Designing a nanobody against the S subunit of a type I restriction enzyme

The target, from Mycoplasmatota, is the S subunit or possibly one domain of it: MKKVKLKDVLTEIIDFSSKAKYSGRSNITSERYIPTLSALSVHNNFIDYSKCYYVTLNEYKEMTSNRIPKIGDILLTKEAPVGRVAMLDKDNIAIGRRLWLLTGKENILDNNYLLYFLQWNKTQKLLKSISGGSTVKSVNINSFKNIEVNIHSYEEQIKIGHILSLIDKKINLNNKINDNLVY

The binder is a nanobody (VHH) that starts from this sequence: QVQLVETGGGLVQAGGSLRLSCAASGSTLSRYAMGWFRQAPGKEREFVATIIWSTGLTYYADSVKGRFTISRDNGKNMVYLQMHSLKPEDTAIYYCAAGHRYFLFRLEKYQYWGQGTQVTVSS

Predicted starting complex, target first:
Amino acid sequence: MKKVKLKDVLTEIIDFSSKAKYSGRSNITSERYIPTLSALSVHNNFIDYSKCYYVTLNEYKEMTSNRIPKIGDILLTKEAPVGRVAMLDKDNIAIGRRLWLLTGKENILDNNYLLYFLQWNKTQKLLKSISGGSTVKSVNINSFKNIEVNIHSYEEQIKIGHILSLIDKKINLNNKINDNLVY
Amino acid sequence: QVQLVETGGGLVQAGGSLRLSCAASGSTLSRYAMGWFRQAPGKEREFVATIIWSTGLTYYADSVKGRFTISRDNGKNMVYLQMHSLKPEDTAIYYCAAGHRYFLFRLEKYQYWGQGTQVTVSS
């Protein structure tokens, strides 16, 4: 197990804000049919597509001209609120404001392992401690890049990430059962 | 973009063996898990085994562990299911499937499916 900085094991940290299109429309139309995620869409371990807005194909192409979001990419809310993290589970999705798109370097950092590292309570406390701003706190990107992560071999990361995803699925089922009992 | 064709099904006596093959074509498989699922008459489709293409890591349903072996041939884009000690309850249509490796056990996340091959185990 090796301690490394995120900047050395991430291929990308992308903020789409400079190219973001916002229509104010939450309804799909024949021209505006490409789902676009915002911070409201991102929850821990899932994406709520009912909270997305829609853009045209041309807007999508413009927004994604430098990088097309893909299944497996990690979305982190850098503000409002800080620290929600989920894995993208659909292709052909645009990314809006207040989010970073993260991807681990091939054969170095597995994105399932990254997902659970970012969800870890210790990491969450760190994200909040490196967040600044007067009214709306936002994660400082230089401090984020210097966050240390303990990484195993790539194969072990895949095994660990997989085990954690199974445990998390069981926890979510138990929470749903408990909610039904409480009424 | 991935096309899957199963072969190797048939009739076999209980205790016997059978090897299923799945030919994959169309796209690079490196991001995929390749799996076998089965559906017995009147039952839901269920997970049997999966292999992560890039690493060769394998996972099995408890009901087949120790009896079935999933493997791959990188050069031929082939996935195999070697079945031993077959039981009548293994009778089903067996499907080859491909899905993103991040979603190994989520049946609804397997995007590509073969047409299926029948396996019948007589007592």

Residues are numbered sequentially along each chain, not by an antibody scheme. One side of the target site is helical and presents Tyr154, Glu155, Ile158, Lys159, His162, Leu166 and Lys169. The other includes Ile71, Gly72, Met87, Asp89 and Asp110 to Asn112. Initially, the binder's CDR2 lies against the helical side, while CDR3 spans both.

All structures and binding outcomes here come from computation, and none has been measured. Each mutant is made from, and compared with, the best design so far, called the baseline.

We begin with p.Thr55Val in CDR2, and predicted affinity rises. The binder's Thr55 only grazes target Ile158, whereas valine rests against Glu155, Ile158 and Lys159. The substitution keeps the branched shape and exchanges a hydroxyl for a methyl, which probably suits Ile158 and the hydrocarbon stems of its charged neighbours. Val55 enters the baseline.

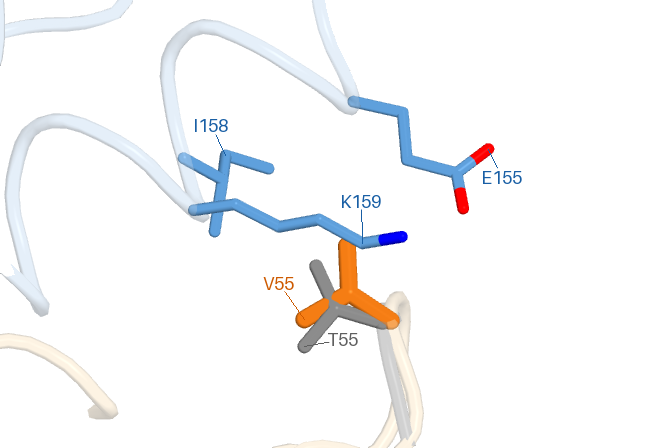
The p.Thr55Val site, with the old binder laid onto the new pose, shows the old side chain in gray, the new in orange and target Glu155, Ile158 and Lys159 in blue. The close-ups each come from a single predicted structure, whose polar contacts are dashed; the text follows the consensus of the predictions, so the two can differ.

Combining p.Arg31Lys, p.Ser54Ile and p.Glu108Asp raises predicted affinity. Binder positions 31 and 108 have no stable contact before or after. At 54, a serine that brushes target Ile158 becomes an isoleucine that meets both Tyr154 and Ile158, and the binder's Arg101 regains an initial hydrogen bond to Tyr154. Added nonpolar contact is a plausible cause, although no substitution is isolated. All three are kept.

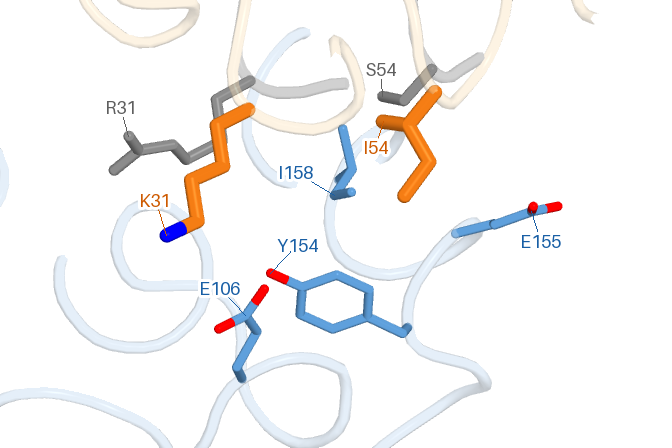
Substitutions p.Ser54Ile and p.Arg31Lys are shown with target Glu106, Tyr154, Glu155 and Ile158.

With p.Tyr59Phe in CDR2, predicted affinity holds about level. Either ring leans on target Leu166, so the hydroxyl appears to contribute little. The baseline retains tyrosine.

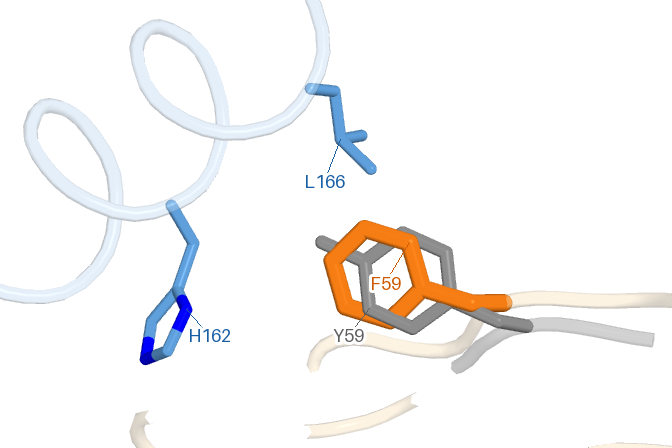
Substitution p.Tyr59Phe is shown beside target His162 and Leu166.

The next mutant carries p.Ile52Tyr, p.Tyr59Lys and p.Phe105Trp, and its predicted affinity falls steeply. Binder position 52 shifts from target His162 to Ile158. Lys59 loses Leu166, as does Trp105, which keeps only Lys169. The binder's Arg101 and Leu104 also leave His162, although Leu57 reaches it. Larger rings may disturb the fit along the helix, but the blame cannot be divided. The mutant is discarded.

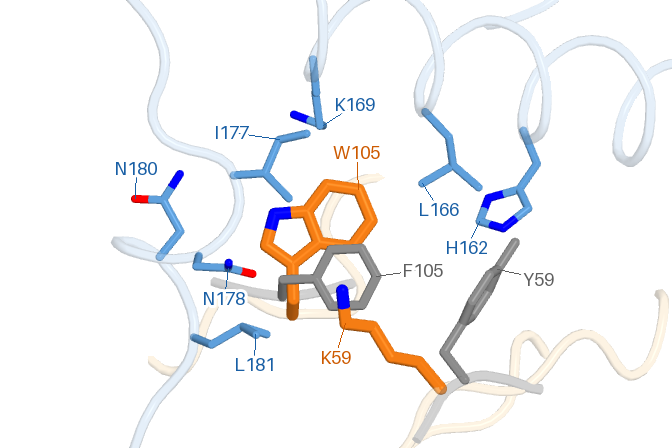
Substitutions p.Phe105Trp and p.Tyr59Lys are shown with target residues including His162, Leu166 and Lys169.

For p.Val55Lys alone, the prediction is a large fall in affinity. Lysine forms a salt bridge with target Glu155 but gives up valine's contacts with Ile158 and Lys159, and the binder's Ile54 loses Tyr154. An exposed ion pair seems a poor exchange for compact nonpolar packing, and the positive charge of target Lys159 may add a penalty. Valine stays.

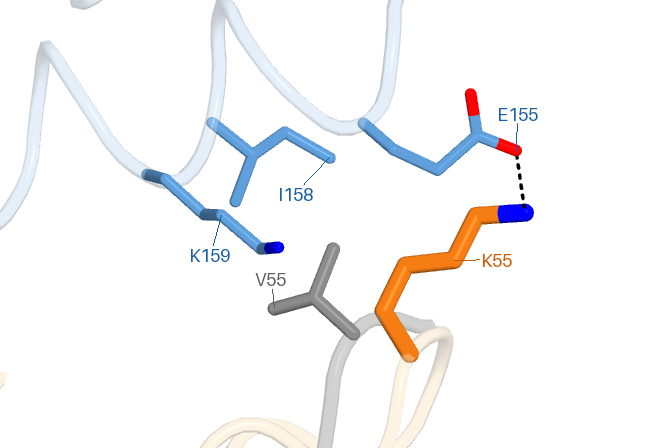
Substitution p.Val55Lys is shown among target Glu155, Ile158 and Lys159.

Together, p.Ile54Tyr, p.Tyr59Met and p.Phe105Leu leave predicted affinity about unchanged. On the binder, Tyr54 adds target Glu155 to its neighbours and Met59 adds His162, while the smaller Leu105 only skims Leu166 and Lys169. Gains and losses may cancel, or these positions may simply be tolerant. None is adopted.

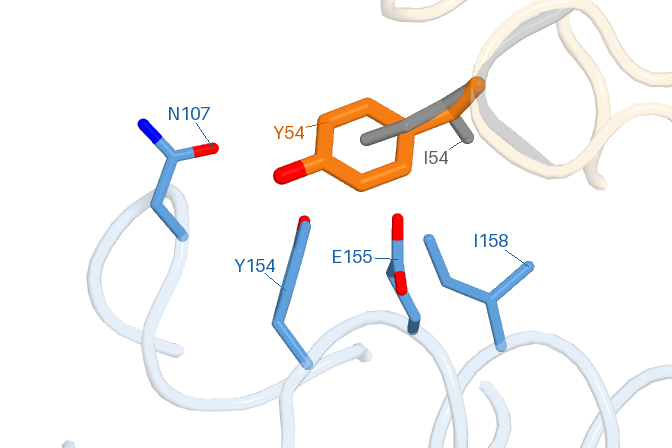
Substitution p.Ile54Tyr is shown with target Asn107, Tyr154, Glu155 and Ile158.

A mutant with p.Ile54Leu, p.Val55Ile and p.Phe103Leu also shows little change in predicted affinity. Each new side chain sheds a target partner: Leu54 loses Ile158, Ile55 loses Lys159 and Leu103 loses Met87. Meanwhile the binder's Leu57 and Phe105 gain His162, perhaps compensating. These nonpolar exchanges are tolerated as a set, and the baseline stands.

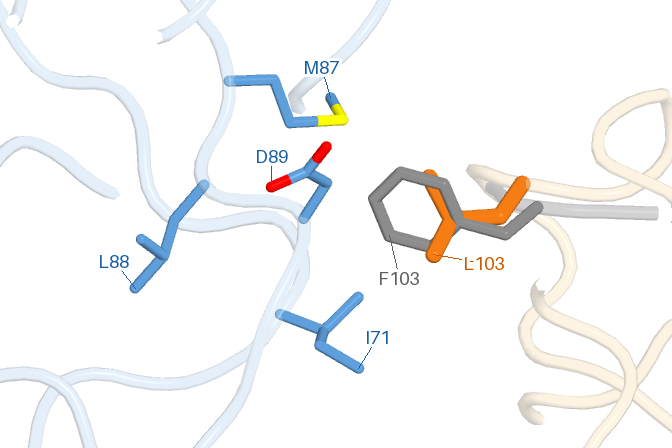
Substitution p.Phe103Leu is shown against target Ile71, Met87, Leu88 and Asp89.

When p.Ile54Pro, p.Tyr59Trp and p.Phe103Tyr are combined, predicted affinity falls sharply. The mutant has no reliable modelled position on the target, so its contacts cannot be read. Proline may distort CDR2, tryptophan may be too bulky, or the added hydroxyl at 103 may sit badly near target Ile71 and Met87. All three are dropped.

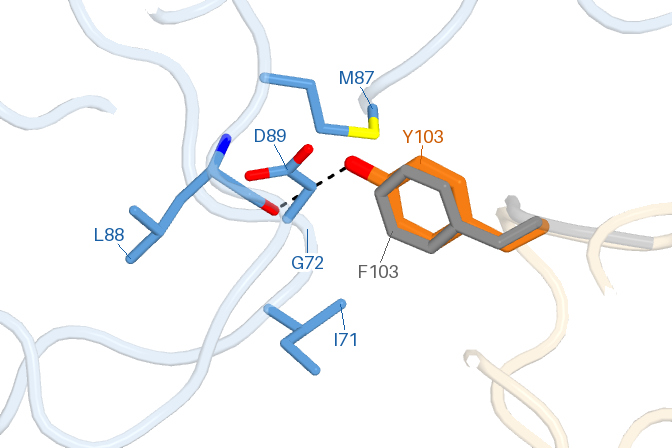
Substitution p.Phe103Tyr is shown with target residues including Ile71, Met87 and Asp89.

Taken singly, p.Phe103Ile in CDR3 produces a large fall in predicted affinity. Isoleucine keeps target Ile71 and Asp89 but loses Met87. Leucine also lost Met87, in a tolerated mutant, so that is unlikely to be the whole explanation. Here the binder's Leu104 also leaves His162, and Arg106 loses a salt bridge with Asp89. Branching close to the backbone may unsettle the loop. Phe103 remains.

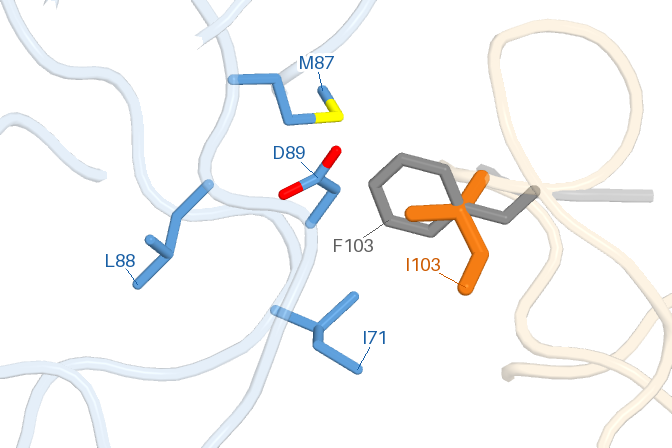
Substitution p.Phe103Ile is shown near target Ile71, Met87, Leu88 and Asp89.

Now consider p.Arg101Met, p.Leu104Pro and p.Lys109Leu, all in CDR3, for which predicted affinity rises. Met101 gives up arginine's salt bridge with target Asp110, hydrogen bond to Tyr154 and packing on Ile158, but keeps its backbone hydrogen bond to His162. Pro104 touches His162 as leucine did. Leu109 loses lysine's hydrogen bond to the Asp89 backbone and only brushes the target.

These losses do not explain the gain, but neighbours adjust: the binder's His100 gains a hydrogen bond to the Ile71 backbone, Tyr102 packs against Asp110, and Leu57 reaches His162. Proline may stiffen the loop, and removing charges may lower the cost of shedding water. All three join the baseline.

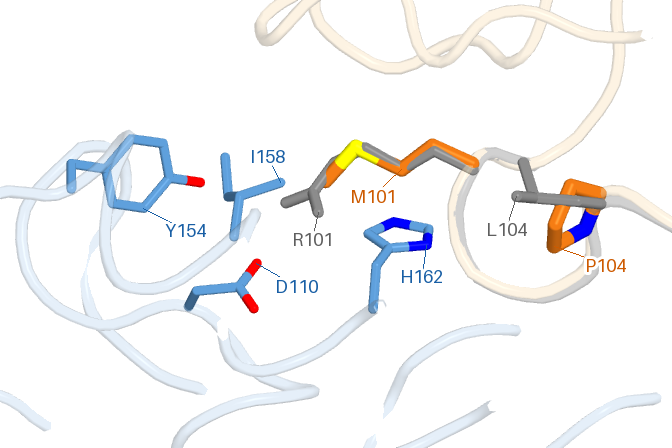
Substitutions p.Arg101Met and p.Leu104Pro are shown with target Asp110, Tyr154, Ile158 and His162.

Predicted affinity for the mutant with p.Leu57Arg, p.Tyr102Gly and p.Phe105Tyr falls far below the baseline, and no dependable placement emerges. In the baseline, the binder's Tyr102 nestles among target Gly72, Met87, Asp110, Asn111 and Asn112, hydrogen bonding to Asp110 and the Asn111 backbone. Glycine removes that entire side chain, making it a natural suspect, though Arg57 also puts positive charge where leucine meets target Lys159. The mutant is set aside.

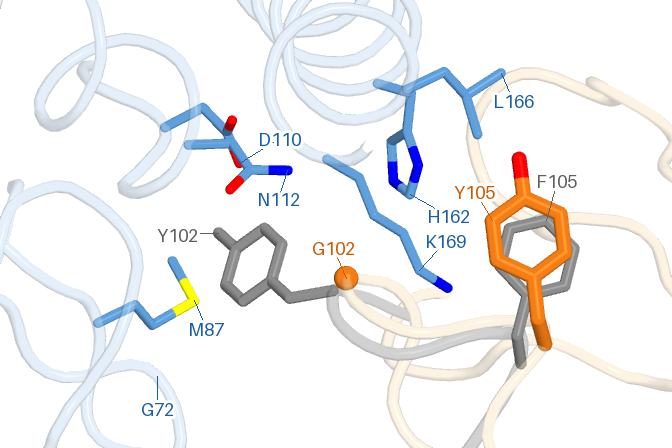
Substitutions p.Tyr102Gly and p.Phe105Tyr, laid onto the earlier design's pose, are shown with target residues including Met87, Asp110, Asn112 and Leu166.

The set p.Val55Arg, p.Tyr59His and p.His100Met brings a steep fall in predicted affinity. Again the binder cannot be placed with confidence. Arginine at 55 recalls the long, positive lysine that fared badly there, while methionine at 100 may forfeit the hold of histidine on target Ile71. The causes are not separable, and nothing is kept.

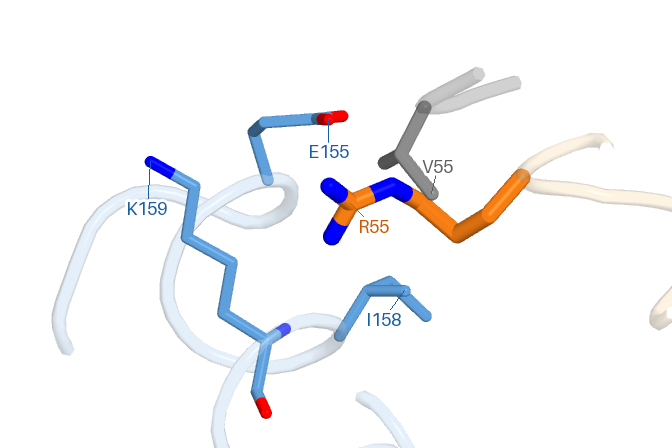
Substitution p.Val55Arg is shown beside target Glu155, Ile158 and Lys159.

With p.Leu57Phe, p.Tyr59Asn and p.Phe105Met, predicted affinity falls. The binder's Phe57 keeps target Lys159 and His162 and adds Ile163. However, Asn59 scarcely reaches Leu166, and Met105 has no lasting contact. Removing both rings from Leu166 may outweigh the extra packing at 57. The baseline is unchanged.

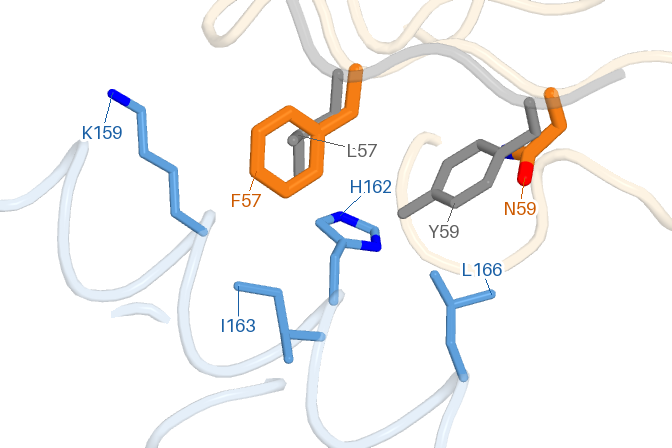
Substitutions p.Leu57Phe and p.Tyr59Asn are shown with target Lys159, His162, Ile163 and Leu166.

Introducing p.Phe103Ile, p.Phe105Ile and p.Leu109Gln lowers predicted affinity. Ile103 loses target Ile71 and Met87 and just grazes Asp89, while Ile105 leaves Leu166. Gln109 gains a hydrogen bond to the Asp89 backbone, but the binder's His100 and Tyr102 lose theirs to Ile71 and Asp110. The result agrees with the single substitution at 103, and this set is not retained.

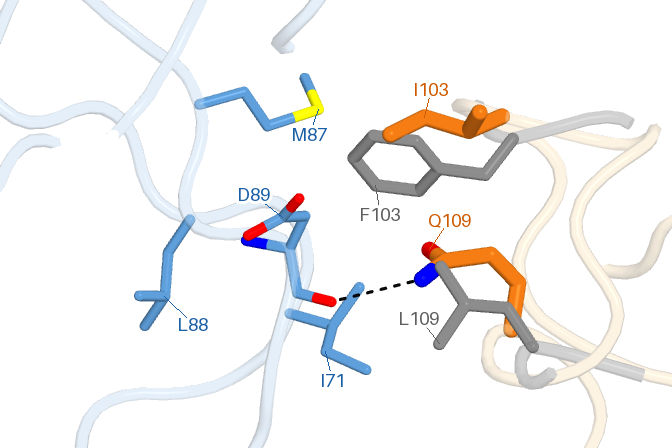
Substitutions p.Phe103Ile and p.Leu109Gln are shown with target Ile71, Met87, Leu88 and Asp89.

For p.Tyr59Trp, p.Tyr102Phe and p.Arg106Tyr, the fall in predicted affinity is large. No trustworthy complex is obtained. Phenylalanine at binder position 102 lacks the hydroxyl available for hydrogen bonding near target Asp110 and Asn111, and tyrosine at 106 cannot replace arginine's salt bridge with Asp89. Either loss could matter, as could the bulk of Trp59. The baseline stands.

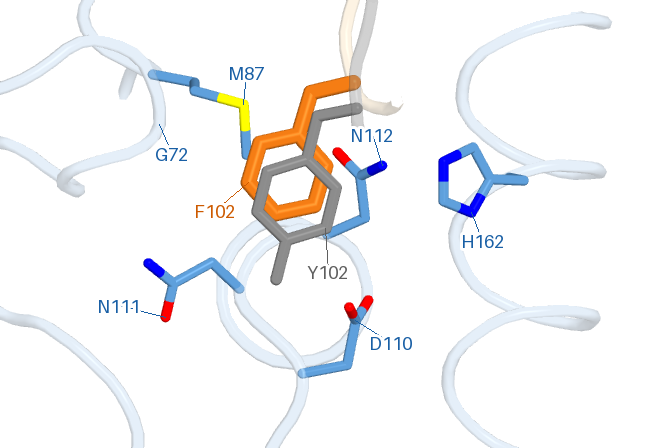
Substitution p.Tyr102Phe is shown among target residues including Gly72, Met87, Asp110, Asn111 and Asn112.

Predicted affinity stays about the same with p.Ile54Arg, p.Leu57Gln and p.Phe105Gln. The binder's Arg54 preserves packing on target Tyr154 and Ile158 while adding a salt bridge with Glu155 and a hydrogen bond to Asn107. Gln57 makes only light contact, and Gln105 trades Leu166 for a hydrogen bond to Lys169. New polar bonds may offset lost packing, but the mutant is not adopted.

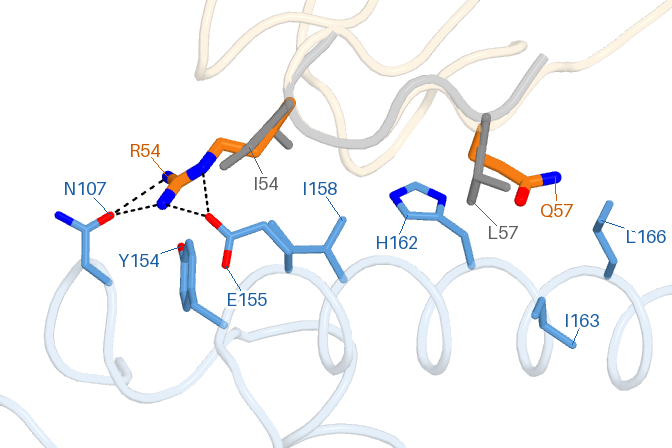
Substitutions p.Ile54Arg and p.Leu57Gln are shown with target residues including Asn107, Tyr154, Glu155, Ile158 and His162.

In the mutant carrying p.Ser30Asn, p.Tyr59His and p.Gln111Arg, predicted affinity rises. Binder position 30 has no stable contact either way, and His59 gives up target Leu166. Arg111, however, forms a salt bridge with target Asp91, where glutamine made no persistent contact. The binder's Met101 also trades its backbone bond to His162 for packing on Ile158. The new ion pair is an appealing explanation, though it is not tested alone. All three are carried forward.

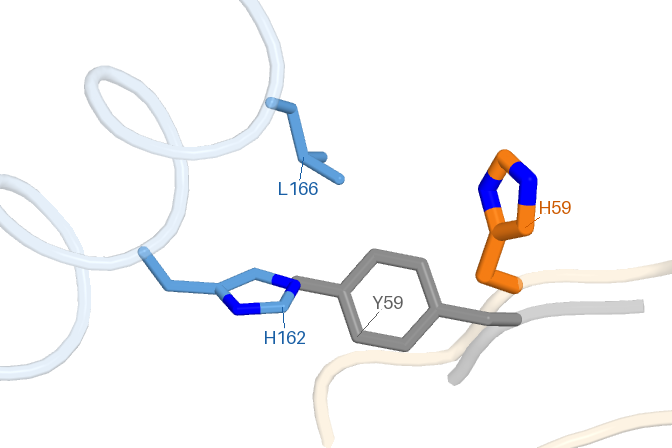
Substitution p.Tyr59His is shown near target His162 and Leu166.

With p.Arg106Leu, predicted affinity falls. Arginine pairs with target Asp89, whereas leucine finds no steady partner, and a new contact between the binder's Leu109 and target Ile71 does not make up the difference. This single substitution suggests that the salt bridge is useful, and Arg106 stays.

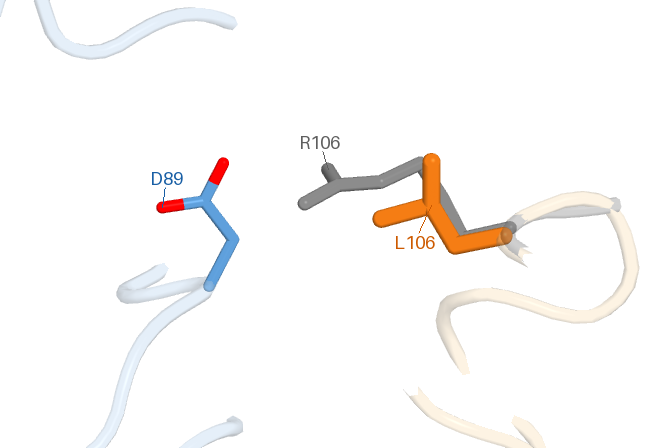
Substitution p.Arg106Leu is shown beside target Asp89.

The best design overall carries p.Ser30Asn, p.Arg31Lys, p.Ser54Ile, p.Thr55Val, p.Tyr59His, p.Arg101Met, p.Leu104Pro, p.Glu108Asp, p.Lys109Leu and p.Gln111Arg. Its predicted affinity is far above that of the start, and its interface is modelled with confidence.

Its sequence is: QVQLVETGGGLVQAGGSLRLSCAASGSTLNKYAMGWFRQAPGKEREFVATIIWIVGLTHYADSVKGRFTISRDNGKNMVYLQMHSLKPEDTAIYYCAAGHMYFPFRLDLYRYWGQGTQVTVSS

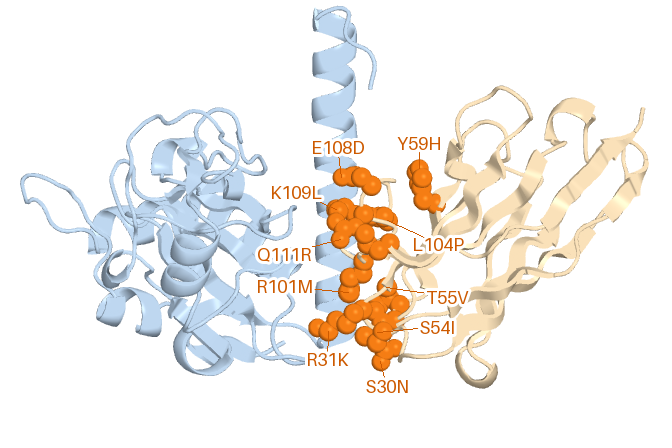
The whole final complex is shown with the target in pale blue, the binder in pale orange and side chains that differ from the start as orange spheres.

Along the target's helical face, the predictions favor nonpolar packing. Binder Ile52, Ile54, Val55, Leu57 and Met101 cover the stretch from Tyr154 to His162, and Phe105 meets Leu166 and Lys169. Position 55 does best with a compact hydrophobic side chain, while 54, 57, 59 and 105 accept some variety in the combinations tried.

Across the rest of the site, the predictions favor aromatic residues flanked by positive charge. Binder His100 lies against target Ile71, Tyr102 supplies both packing and hydrogen bonds around Asp110 and Asn111, and Phe103 covers Ile71 and Met87. Arginines at binder positions 106 and 111 pair with target Asp89 and Asp91.

The clearest things to avoid, in these predictions, are lysine at binder position 55, isoleucine at 103 and loss of the arginine at 106. Replacing His100 or Tyr102, or introducing Pro54, Arg55 or Trp59, also looks risky, although that evidence comes only from combined substitutions. A new salt bridge is most promising where it leaves the existing packing intact.